A binder for this site on a thioredoxin family protein from Clostridia faced a mixed chemical problem. The surface was largely helical, with aromatic and aliphatic side chains lying among small polar groups and several glutamates. Covering the nonpolar parts can favor association, but stripping water from a carboxylate or an amide is costly unless the binder supplies a partner for it. The binder was a nanobody (VHH) of 116 residues, numbered here sequentially along the chain rather than by an antibody scheme. All structures and binding effects described here were inferred by computation, not observed in experiments.

Target sequence: MKGENEKLNLEETMKVKVTIVTLKEPCSACLILNNLVKEIMAKLQNEFNNLDIQYLELSSLAKVHEIEGLEVEKFPAIIVNDEQVTAGELPDINYLISAIEWGSERHE

Starting nanobody: EVKLVESGGGLVQPGGSLRLSCAASGSTFFIIRMGWYRQTPGKQRDLVADIYSIGKAKYGDSVKGRFTISRDNTKNTVYLQMNSLKPEDTAVYYCYGRPHGRPAYWGQGTQVTVSS

A model of the two together, with the target as the first chain:
């Protein structure tokens, strides 16, 4: 009979960090995208209890190198753990969910 | 409602290769996770490989380096390239697919036999 610790480890849900990067002075189309992204993340936070959502607002591009996982400098940008999912457009919701589900599982 | 159809099984010599395919039909739901389990008589199903729509994949220890999973998201189809086949790979291979927030769907299985 397998021990309970092995079963619990296989089913343990990992925390997933989602970082949303926006510009302090975005264009008008970017403002609309920023608001839509906030609405999407609010809905996802209701579906997943393991999300750590961080909003980062850049006043300049000088500090972009400090943001782990930001590869394409188009905003709003969404980074799941340390992998960028979108850049400067509305996310594909199924792709975003897939990234969150992957990050929620333990990988060796 | 959702039907998973496996193909590509059969008889092959040790050291040979097979390519399994599994297509989801009859569904409008996006399938986040697709993959393969295998089963020998009297044993539980074991994970062979699975893959998320983002392209991240996971493999069972006994198949790492020999099997490659891939998927075509536009066709809801998953593929399993099996190289360097061994007699212990003989099993019924079951395709599965899991949409977000729903139970997994399973195929009927396809037999893979590795024998001289």
């Amino acid at each position: 009979m397998k021990g309970e610790n092995e079963k619990l480890n296989l089913e343990e849900t990992m925390k997933v960090k989602v970082t949303i990067v926006t510009l302090k002075e975005p264009c008008s189309a970017c403002l609309i995208l920023n608001n839509l992204v906030k609405e999407i993340m609010a809905k996802l936070q209701n579906e997943f209890n393991n999300l750590d959502i961080q909003y980062l607002e850049l006043s300049s591009l000088a500090k972009v190198h400090e943001i782990e996982g930001l590869e394409v400098e188009k905003f709003p940008a969404i980074i799941v753990n340390d992998e960028q999912v979108t850049a400067g457009e509305l996310p594909d919701i199924n792709y975003l969910i897939s990234a969150i589900e992957w990050g929620s599982e333990r990988h060796e | 409602e959702v039907k998973l159809v496996e193909s590509g099984g059969g008889l092959v010599q040790p050291g040979g290769s097979l390519r399994l395919s599994c297509a989801a039909s009859g569904s409008t739901f996006f399938i986040i996770r697709m993959g393969w389990y295998r089963q020998t008589p009297g044993k539980q199903r074991d994970l062979v490989a699975d893959i998320y729509s983002i392209g991240k994949a996971k493999y069972g220890d006994s198949v790492k380096g020999r099997f490659t999973i891939s998927r075509d998201n536009t066709k809801n189809t998953v593929y399993l390239q099996m190289n360097s086949l061994k007699p212990e790979d003989t099993a019924v291979y079951y395709c599965y697919g899991r949409p977000h927030g729903r139970p997994a769907y399973w195929g009927q299985g396809t037999q893979v036999t590795v024998s001289s």

In the starting model, Phe30 and Ile32 of the binder's CDR1 lay against target Asn94, Ile32 also met Ser98, and Arg33 formed a salt bridge with Glu105. From CDR2, Tyr52, Ser53, Ile54 and Lys56 together covered the target's Tyr95, Ser98, Ala99, Glu101 and Trp102, with Tyr52 also reaching Glu105 and Lys56 reaching Glu83. His100 of CDR3 sat among target Glu47, Phe48, Ile97 and Glu101. Each design made a single change to the reference, meaning the best nanobody up to that point.

## Design 1: position 32

The change p.Ile32Thr in CDR1 left predicted binding about the same. Isoleucine had rested on target Asn94 and Ser98. Threonine kept Ser98, gave up Asn94, and both touched and hydrogen-bonded to Glu101 as the pose shifted. Threonine shares isoleucine's branch at the beta carbon but is smaller and carries a hydroxyl, so the new polar contact may have merely offset lost nonpolar surface. The starting nanobody remained the reference.

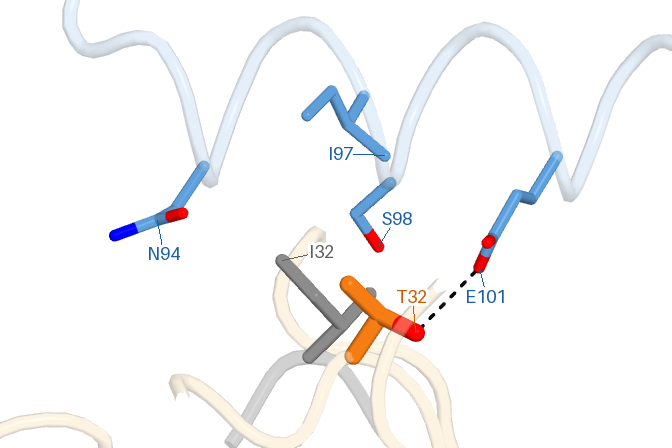
The change p.Ile32Thr is shown near target Asn94, Ile97, Ser98 and Glu101, with the old side chain in gray, the new one in orange and target residues in blue. The close-ups each come from a single predicted structure, whose polar contacts are dashed; the text follows the consensus of the predictions, so the two can differ.

## Design 2: position 98

With p.Arg98His in CDR3, the model saw no clear gain or loss. Neither arginine nor histidine held a steady contact with the target, which probably explains why shortening the side chain and removing most of its charge mattered so little. The binder kept Arg98.

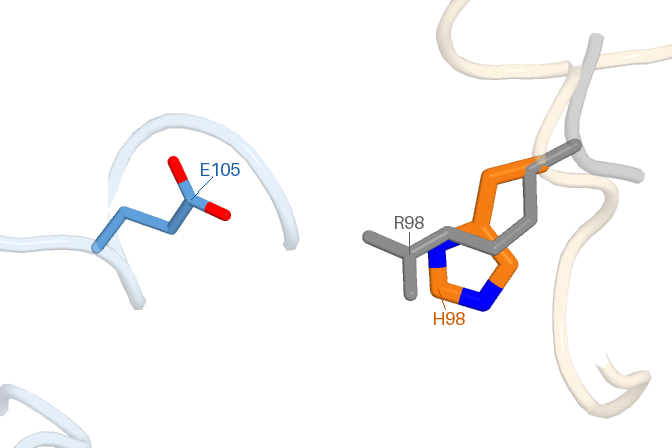
The binder's p.Arg98His is shown with target Glu105.

## Design 3: position 32

The design carrying p.Ile32Val was level with the reference by the score. Valine packed against target Ser98 and Glu101 instead of Asn94 and Ser98, much as threonine had, but without a hydrogen bond. This suggested that a small beta-branched residue sufficed here, whether polar or not. Ile32 stayed.

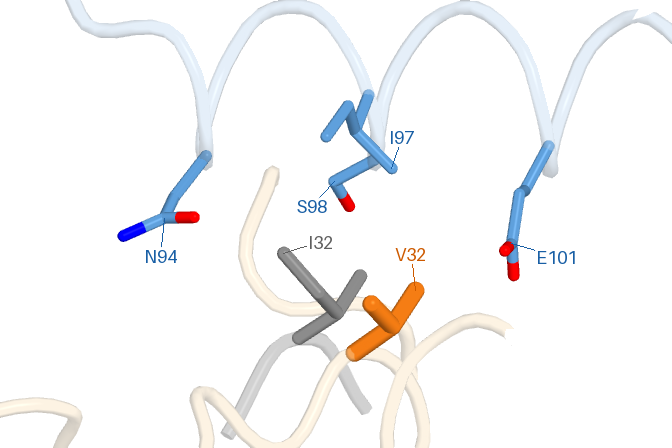
Target Asn94, Ile97, Ser98 and Glu101 are drawn around p.Ile32Val.

## Design 4: position 100

After p.His100Lys in CDR3, the nanobody was predicted to bind far worse. Histidine had hydrogen-bonded to target Glu47 and Glu101 while packing against Phe48, Ile97 and Glu101. With lysine, the model could not place the binder reliably. A positive charge might seem suited to neighboring glutamates, but a flexible chain ending in an amine probably could not replace a compact ring with a nitrogen on either side. The change was discarded.

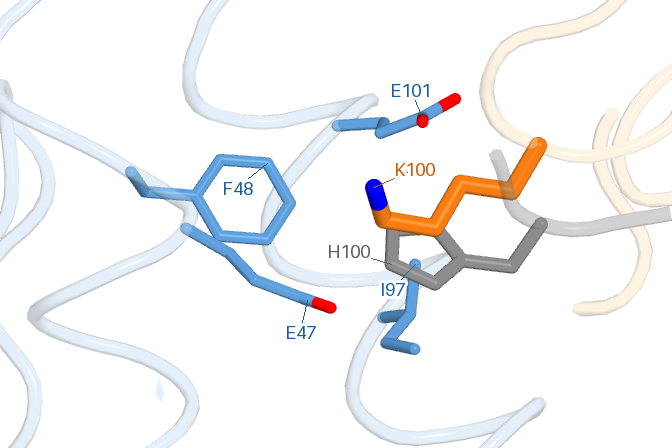
The change p.His100Lys is shown with target Glu47, Phe48, Ile97 and Glu101.

## Design 5: position 58

Introducing p.Lys58Arg in CDR2 made little difference to predicted binding. Lysine had only grazed target Arg106, whereas arginine lay against Trp102 in a shifted pose. A flat guanidinium group can pair well with an indole ring, but the contact brought no evident net benefit, and Lys58 was retained.

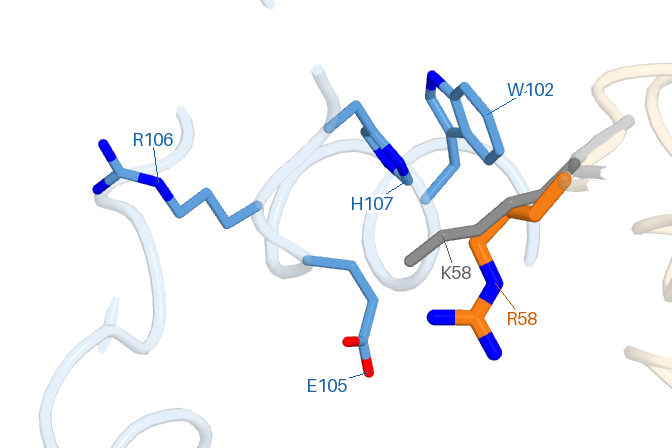
Target Trp102, Glu105, Arg106 and His107 are drawn with p.Lys58Arg.

## Design 6: position 53

The change p.Ser53Gln in CDR2 gave a predicted gain. Serine had hydrogen-bonded to target Ser98 through both its backbone and its side chain. Glutamine kept the backbone bond, lost the other, and extended to pack against Asn94 and Tyr95. The pose shifted, and binder Ile32 picked up contact with target Ile97. The longer polar side chain appeared to cover more of the helix, although the repositioning may also have contributed. This design became the reference.

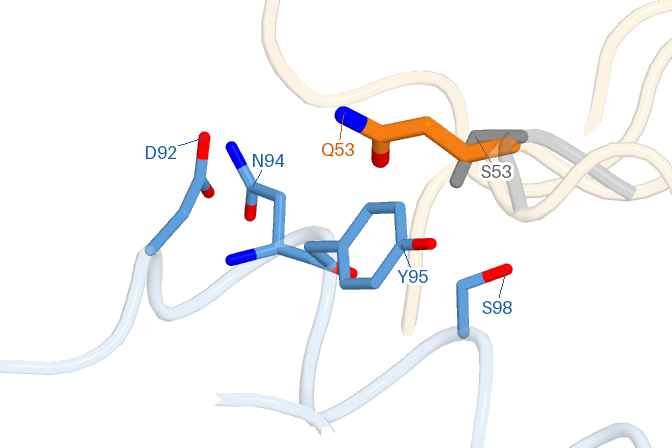
The change p.Ser53Gln is shown beside target Asp92, Asn94, Tyr95 and Ser98.

## Design 7: position 30

By the model, p.Phe30Arg in CDR1 made the nanobody about as likely to bind as the reference. Phenylalanine by now only brushed target Asn94. Arginine packed against that residue, hydrogen-bonded to it through the backbone, and formed a salt bridge with Glu47. Binder Ile32 and His100 gained packing against target Glu101, but His100 lost its hydrogen bond to Glu47. Arginine may therefore have taken over a partner that was already satisfied. Phe30 was kept.

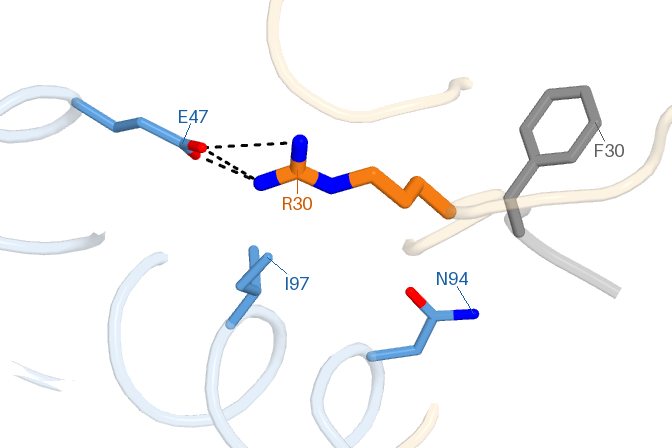
Target Glu47, Asn94 and Ile97 are drawn near p.Phe30Arg.

## Design 8: position 52

A large predicted loss followed p.Tyr52Ser in CDR2. Tyrosine had laid its ring against target Glu101 and Trp102 and hydrogen-bonded to Glu105. The serine design had no dependable modelled pose. Although serine also bears a hydroxyl, it presumably lacked both the reach to use it and the surface to replace the ring. The reference was unchanged.

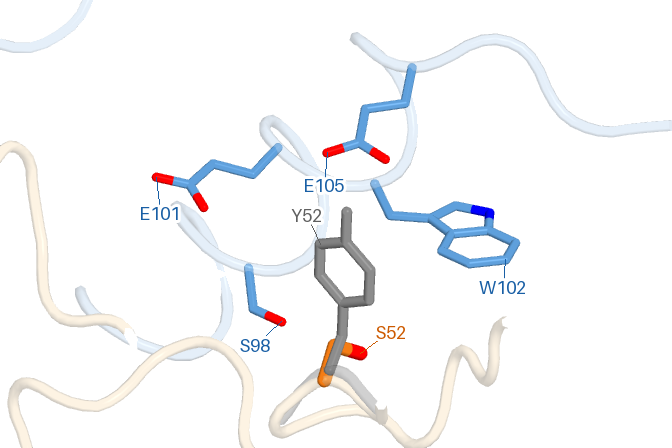
The p.Tyr52Ser design is laid onto the earlier pose, with target Ser98, Glu101, Trp102 and Glu105.

## Design 9: position 29

With p.Phe29Ser in CDR1, the nanobody was expected to be a stronger binder. Phenylalanine had made only glancing contact with target Asn94, whereas the serine residue hydrogen-bonded to it through the backbone. Binder Ile32 also gained packing against target Glu101. Because the new bond came from the main chain, the likely benefit was that removing a bulky ring let the loop settle against the helix. The new reference carried both Ser29 and Gln53.

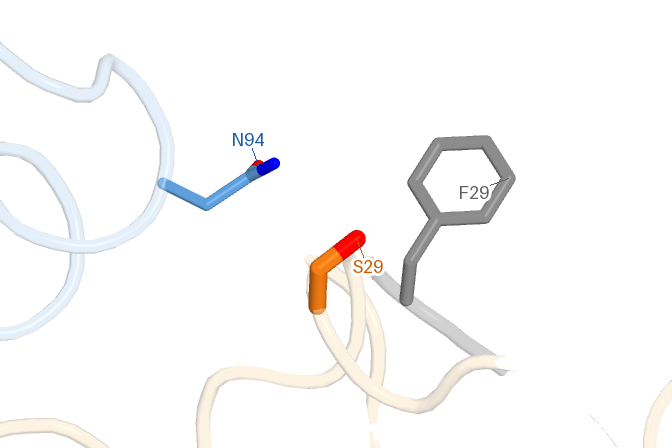
The change p.Phe29Ser is shown with target Asn94.

## Design 10: position 33

The design with p.Arg33Phe in CDR1 was far inferior by the score. Arginine had formed a salt bridge with target Glu105, and with phenylalanine no convincing complex emerged. The change removed a charge and also put a rigid, nonpolar ring near the target's glutamates, and this design alone could not separate those effects. It was not carried forward.

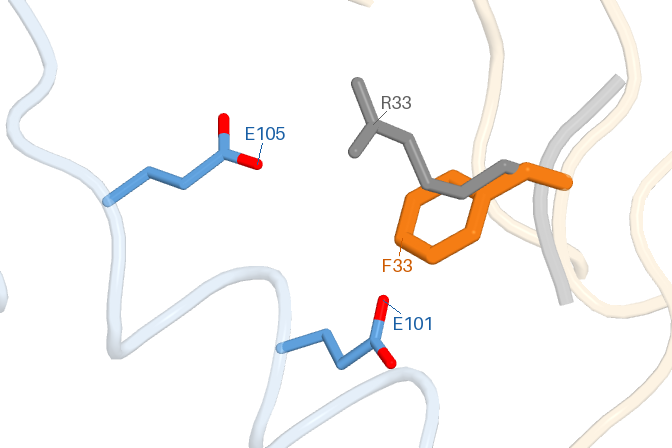
The p.Arg33Phe design is superimposed on the earlier pose, with target Glu101 and Glu105.

## Design 11: position 32

For p.Ile32Leu, the prediction was much worse binding. Isoleucine in the current reference packed against target Asn94, Ile97, Ser98 and Glu101, and leucine kept all but Glu101. That modest difference did not readily explain so large a loss. Leucine branches farther from the backbone than isoleucine, valine or threonine, so beta branching may have mattered to the loop's shape, though valine and threonine were tested in an earlier reference. Ile32 was retained.

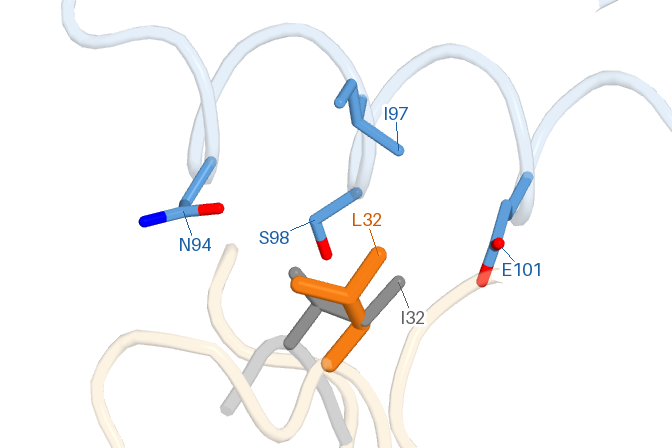
Target Asn94, Ile97, Ser98 and Glu101 are drawn around p.Ile32Leu.

## Design 12: position 52

The change p.Tyr52Asn made the nanobody much less likely to bind, by the model. Tyrosine's packing against target Glu101 and Trp102 and its hydrogen bond to Glu105 gave way to an uncertain placement of the whole binder. Asparagine, like serine, offers hydrogen bonding without an aromatic surface or comparable length. Together the results suggested that polarity alone was insufficient, and Tyr52 stayed.

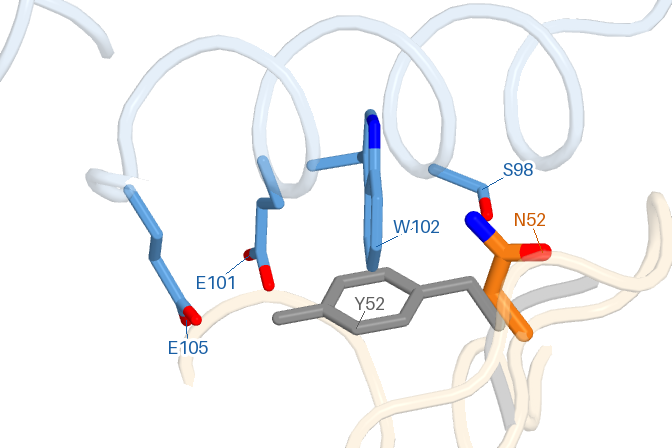
The p.Tyr52Asn design is laid onto the earlier pose, with target Ser98, Glu101, Trp102 and Glu105.

## Design 13: position 33

Predicted binding was essentially unchanged by p.Arg33His. The salt bridge with target Glu105 disappeared and histidine only skimmed Glu101, while binder Ile32 gained a backbone hydrogen bond to target Ser98. The salt bridge thus seemed dispensable, which pointed to phenylalanine's larger, nonpolar ring as the likelier cause of its poor result. The reference kept Arg33.

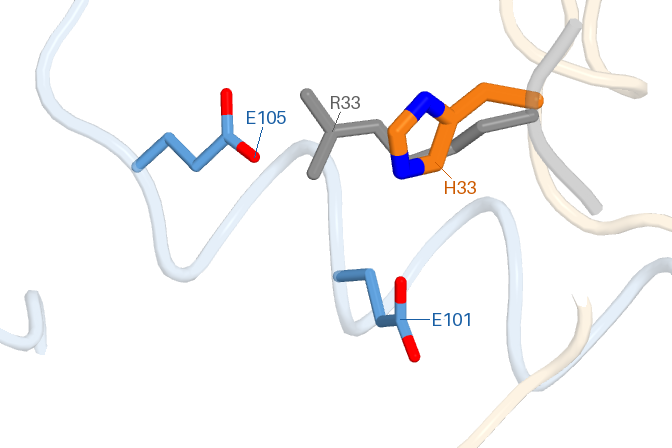
The change p.Arg33His is shown with target Glu101 and Glu105.

## Design 14: position 33

The design carrying p.Arg33Val was predicted to bind better. It too gave up the salt bridge with target Glu105, and valine had only marginal contact with Glu101, so the contacts did not explain the gain. One reading of the whole series was that space was limited: compact valine fitted well, flexible arginine and the smaller ring of histidine were tolerated, and phenylalanine was too bulky. Val33 joined Ser29 and Gln53 in the reference.

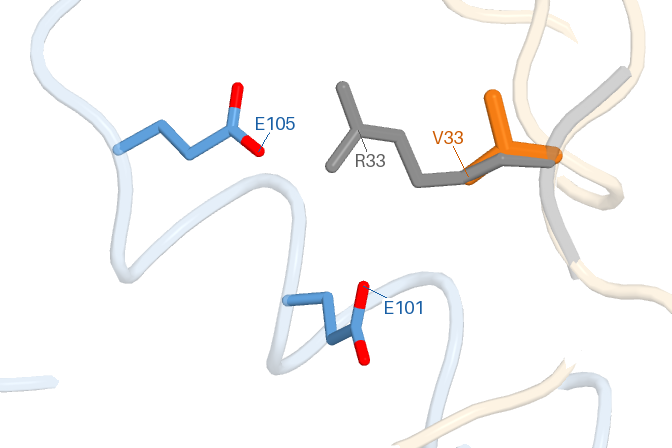
Target Glu101 and Glu105 are drawn beside p.Arg33Val.

## Design 15: position 100

With p.His100Phe, the nanobody was expected to be a far weaker binder. Histidine had packed among target Glu47, Phe48, Ile97 and Glu101 and hydrogen-bonded to both glutamates, whereas phenylalanine yielded no trustworthy pose. Lysine had offered a hydrogen-bond donor without a ring, and phenylalanine offered a ring without a donor. The site appeared to need the combination, and His100 remained.

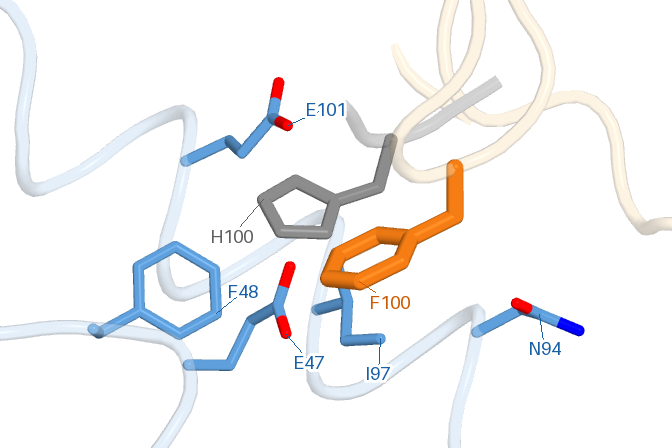
The p.His100Phe design is superimposed on the earlier pose, with target Glu47, Phe48, Asn94, Ile97 and Glu101.

## Design 16: position 29

The change p.Ser29Phe, which restored the starting residue, brought a predicted loss. The backbone hydrogen bond to target Asn94 vanished, and phenylalanine found no lasting contact. Binder Phe30 now packed against Asn94, but Gln53 lost a hydrogen bond that it had been making to the backbone of target Tyr95. Serine was thus favored with either arginine or valine at position 33, plausibly through its effect on how the loops sat. Ser29 was kept.

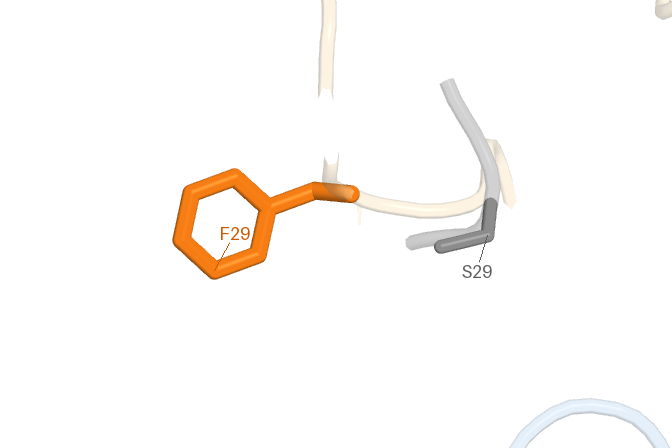
The change p.Ser29Phe is shown with the old binder laid onto the new pose and no target residue close enough to be drawn.

## Design 17: position 58

After p.Lys58His, the design was far inferior to the reference by the score. Lysine, once peripheral, by this stage lay against target Trp102 and formed a salt bridge with Glu105. With histidine, the binder's position could not be predicted with confidence. Since arginine had been tolerated earlier, a long, positively charged side chain probably suited this position, and histidine is shorter and mostly neutral. The change was discarded.

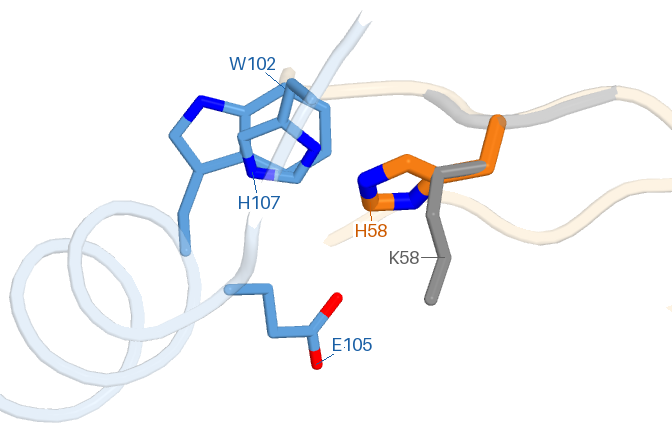
The p.Lys58His design is laid onto the earlier pose, with target Trp102, Glu105 and His107.

## The final design and its site

The best nanobody overall was design 14, which combined p.Phe29Ser, p.Arg33Val and p.Ser53Gln. It was predicted to bind far better than the starting nanobody, and its interface was modelled with confidence.

Final nanobody: EVKLVESGGGLVQPGGSLRLSCAASGSTSFIIVMGWYRQTPGKQRDLVADIYQIGKAKYGDSVKGRFTISRDNTKNTVYLQMNSLKPEDTAVYYCYGRPHGRPAYWGQGTQVTVSS

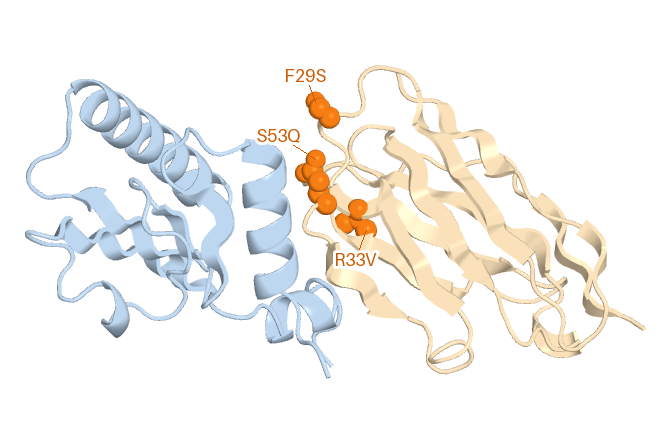
The whole final complex is shown with the target in pale blue, the binder in pale orange and the side chains that differ from the start as orange spheres.

The predictions favored a binder that covered the target helix from Asn94 to Trp102 and supplied partners to the surrounding glutamates. They favored histidine at binder position 100, where a polar ring bridged target Glu47 and Glu101 beside Phe48 and Ile97, and tyrosine at 52, where an aromatic ring met Trp102 and its hydroxyl reached Glu105. Position 58 suited a long cation near those last two residues. Position 53 suited glutamine, which lay along target Asn94 and Tyr95 and hydrogen-bonded to the latter's backbone.

Other binder residues supported the final model. Ile54 packed against target Tyr95, Ser98, Ala99 and Trp102, and Lys56 paired with Glu83, although neither was varied. Arg98 ended up in a salt bridge with target Glu101, a contact absent when that position was tested.

In CDR1, the predictions favored compact side chains: serine at 29, a beta-branched residue at 32 and valine at 33. They disfavored phenylalanine at 29 or 33, leucine at 32, small polar replacements for Tyr52, histidine at 58, and lysine or phenylalanine at 100. Despite the acidic surface, they gave no general reward for added positive charge, and appeared to favor it only where the side chain also had the reach and shape to fit.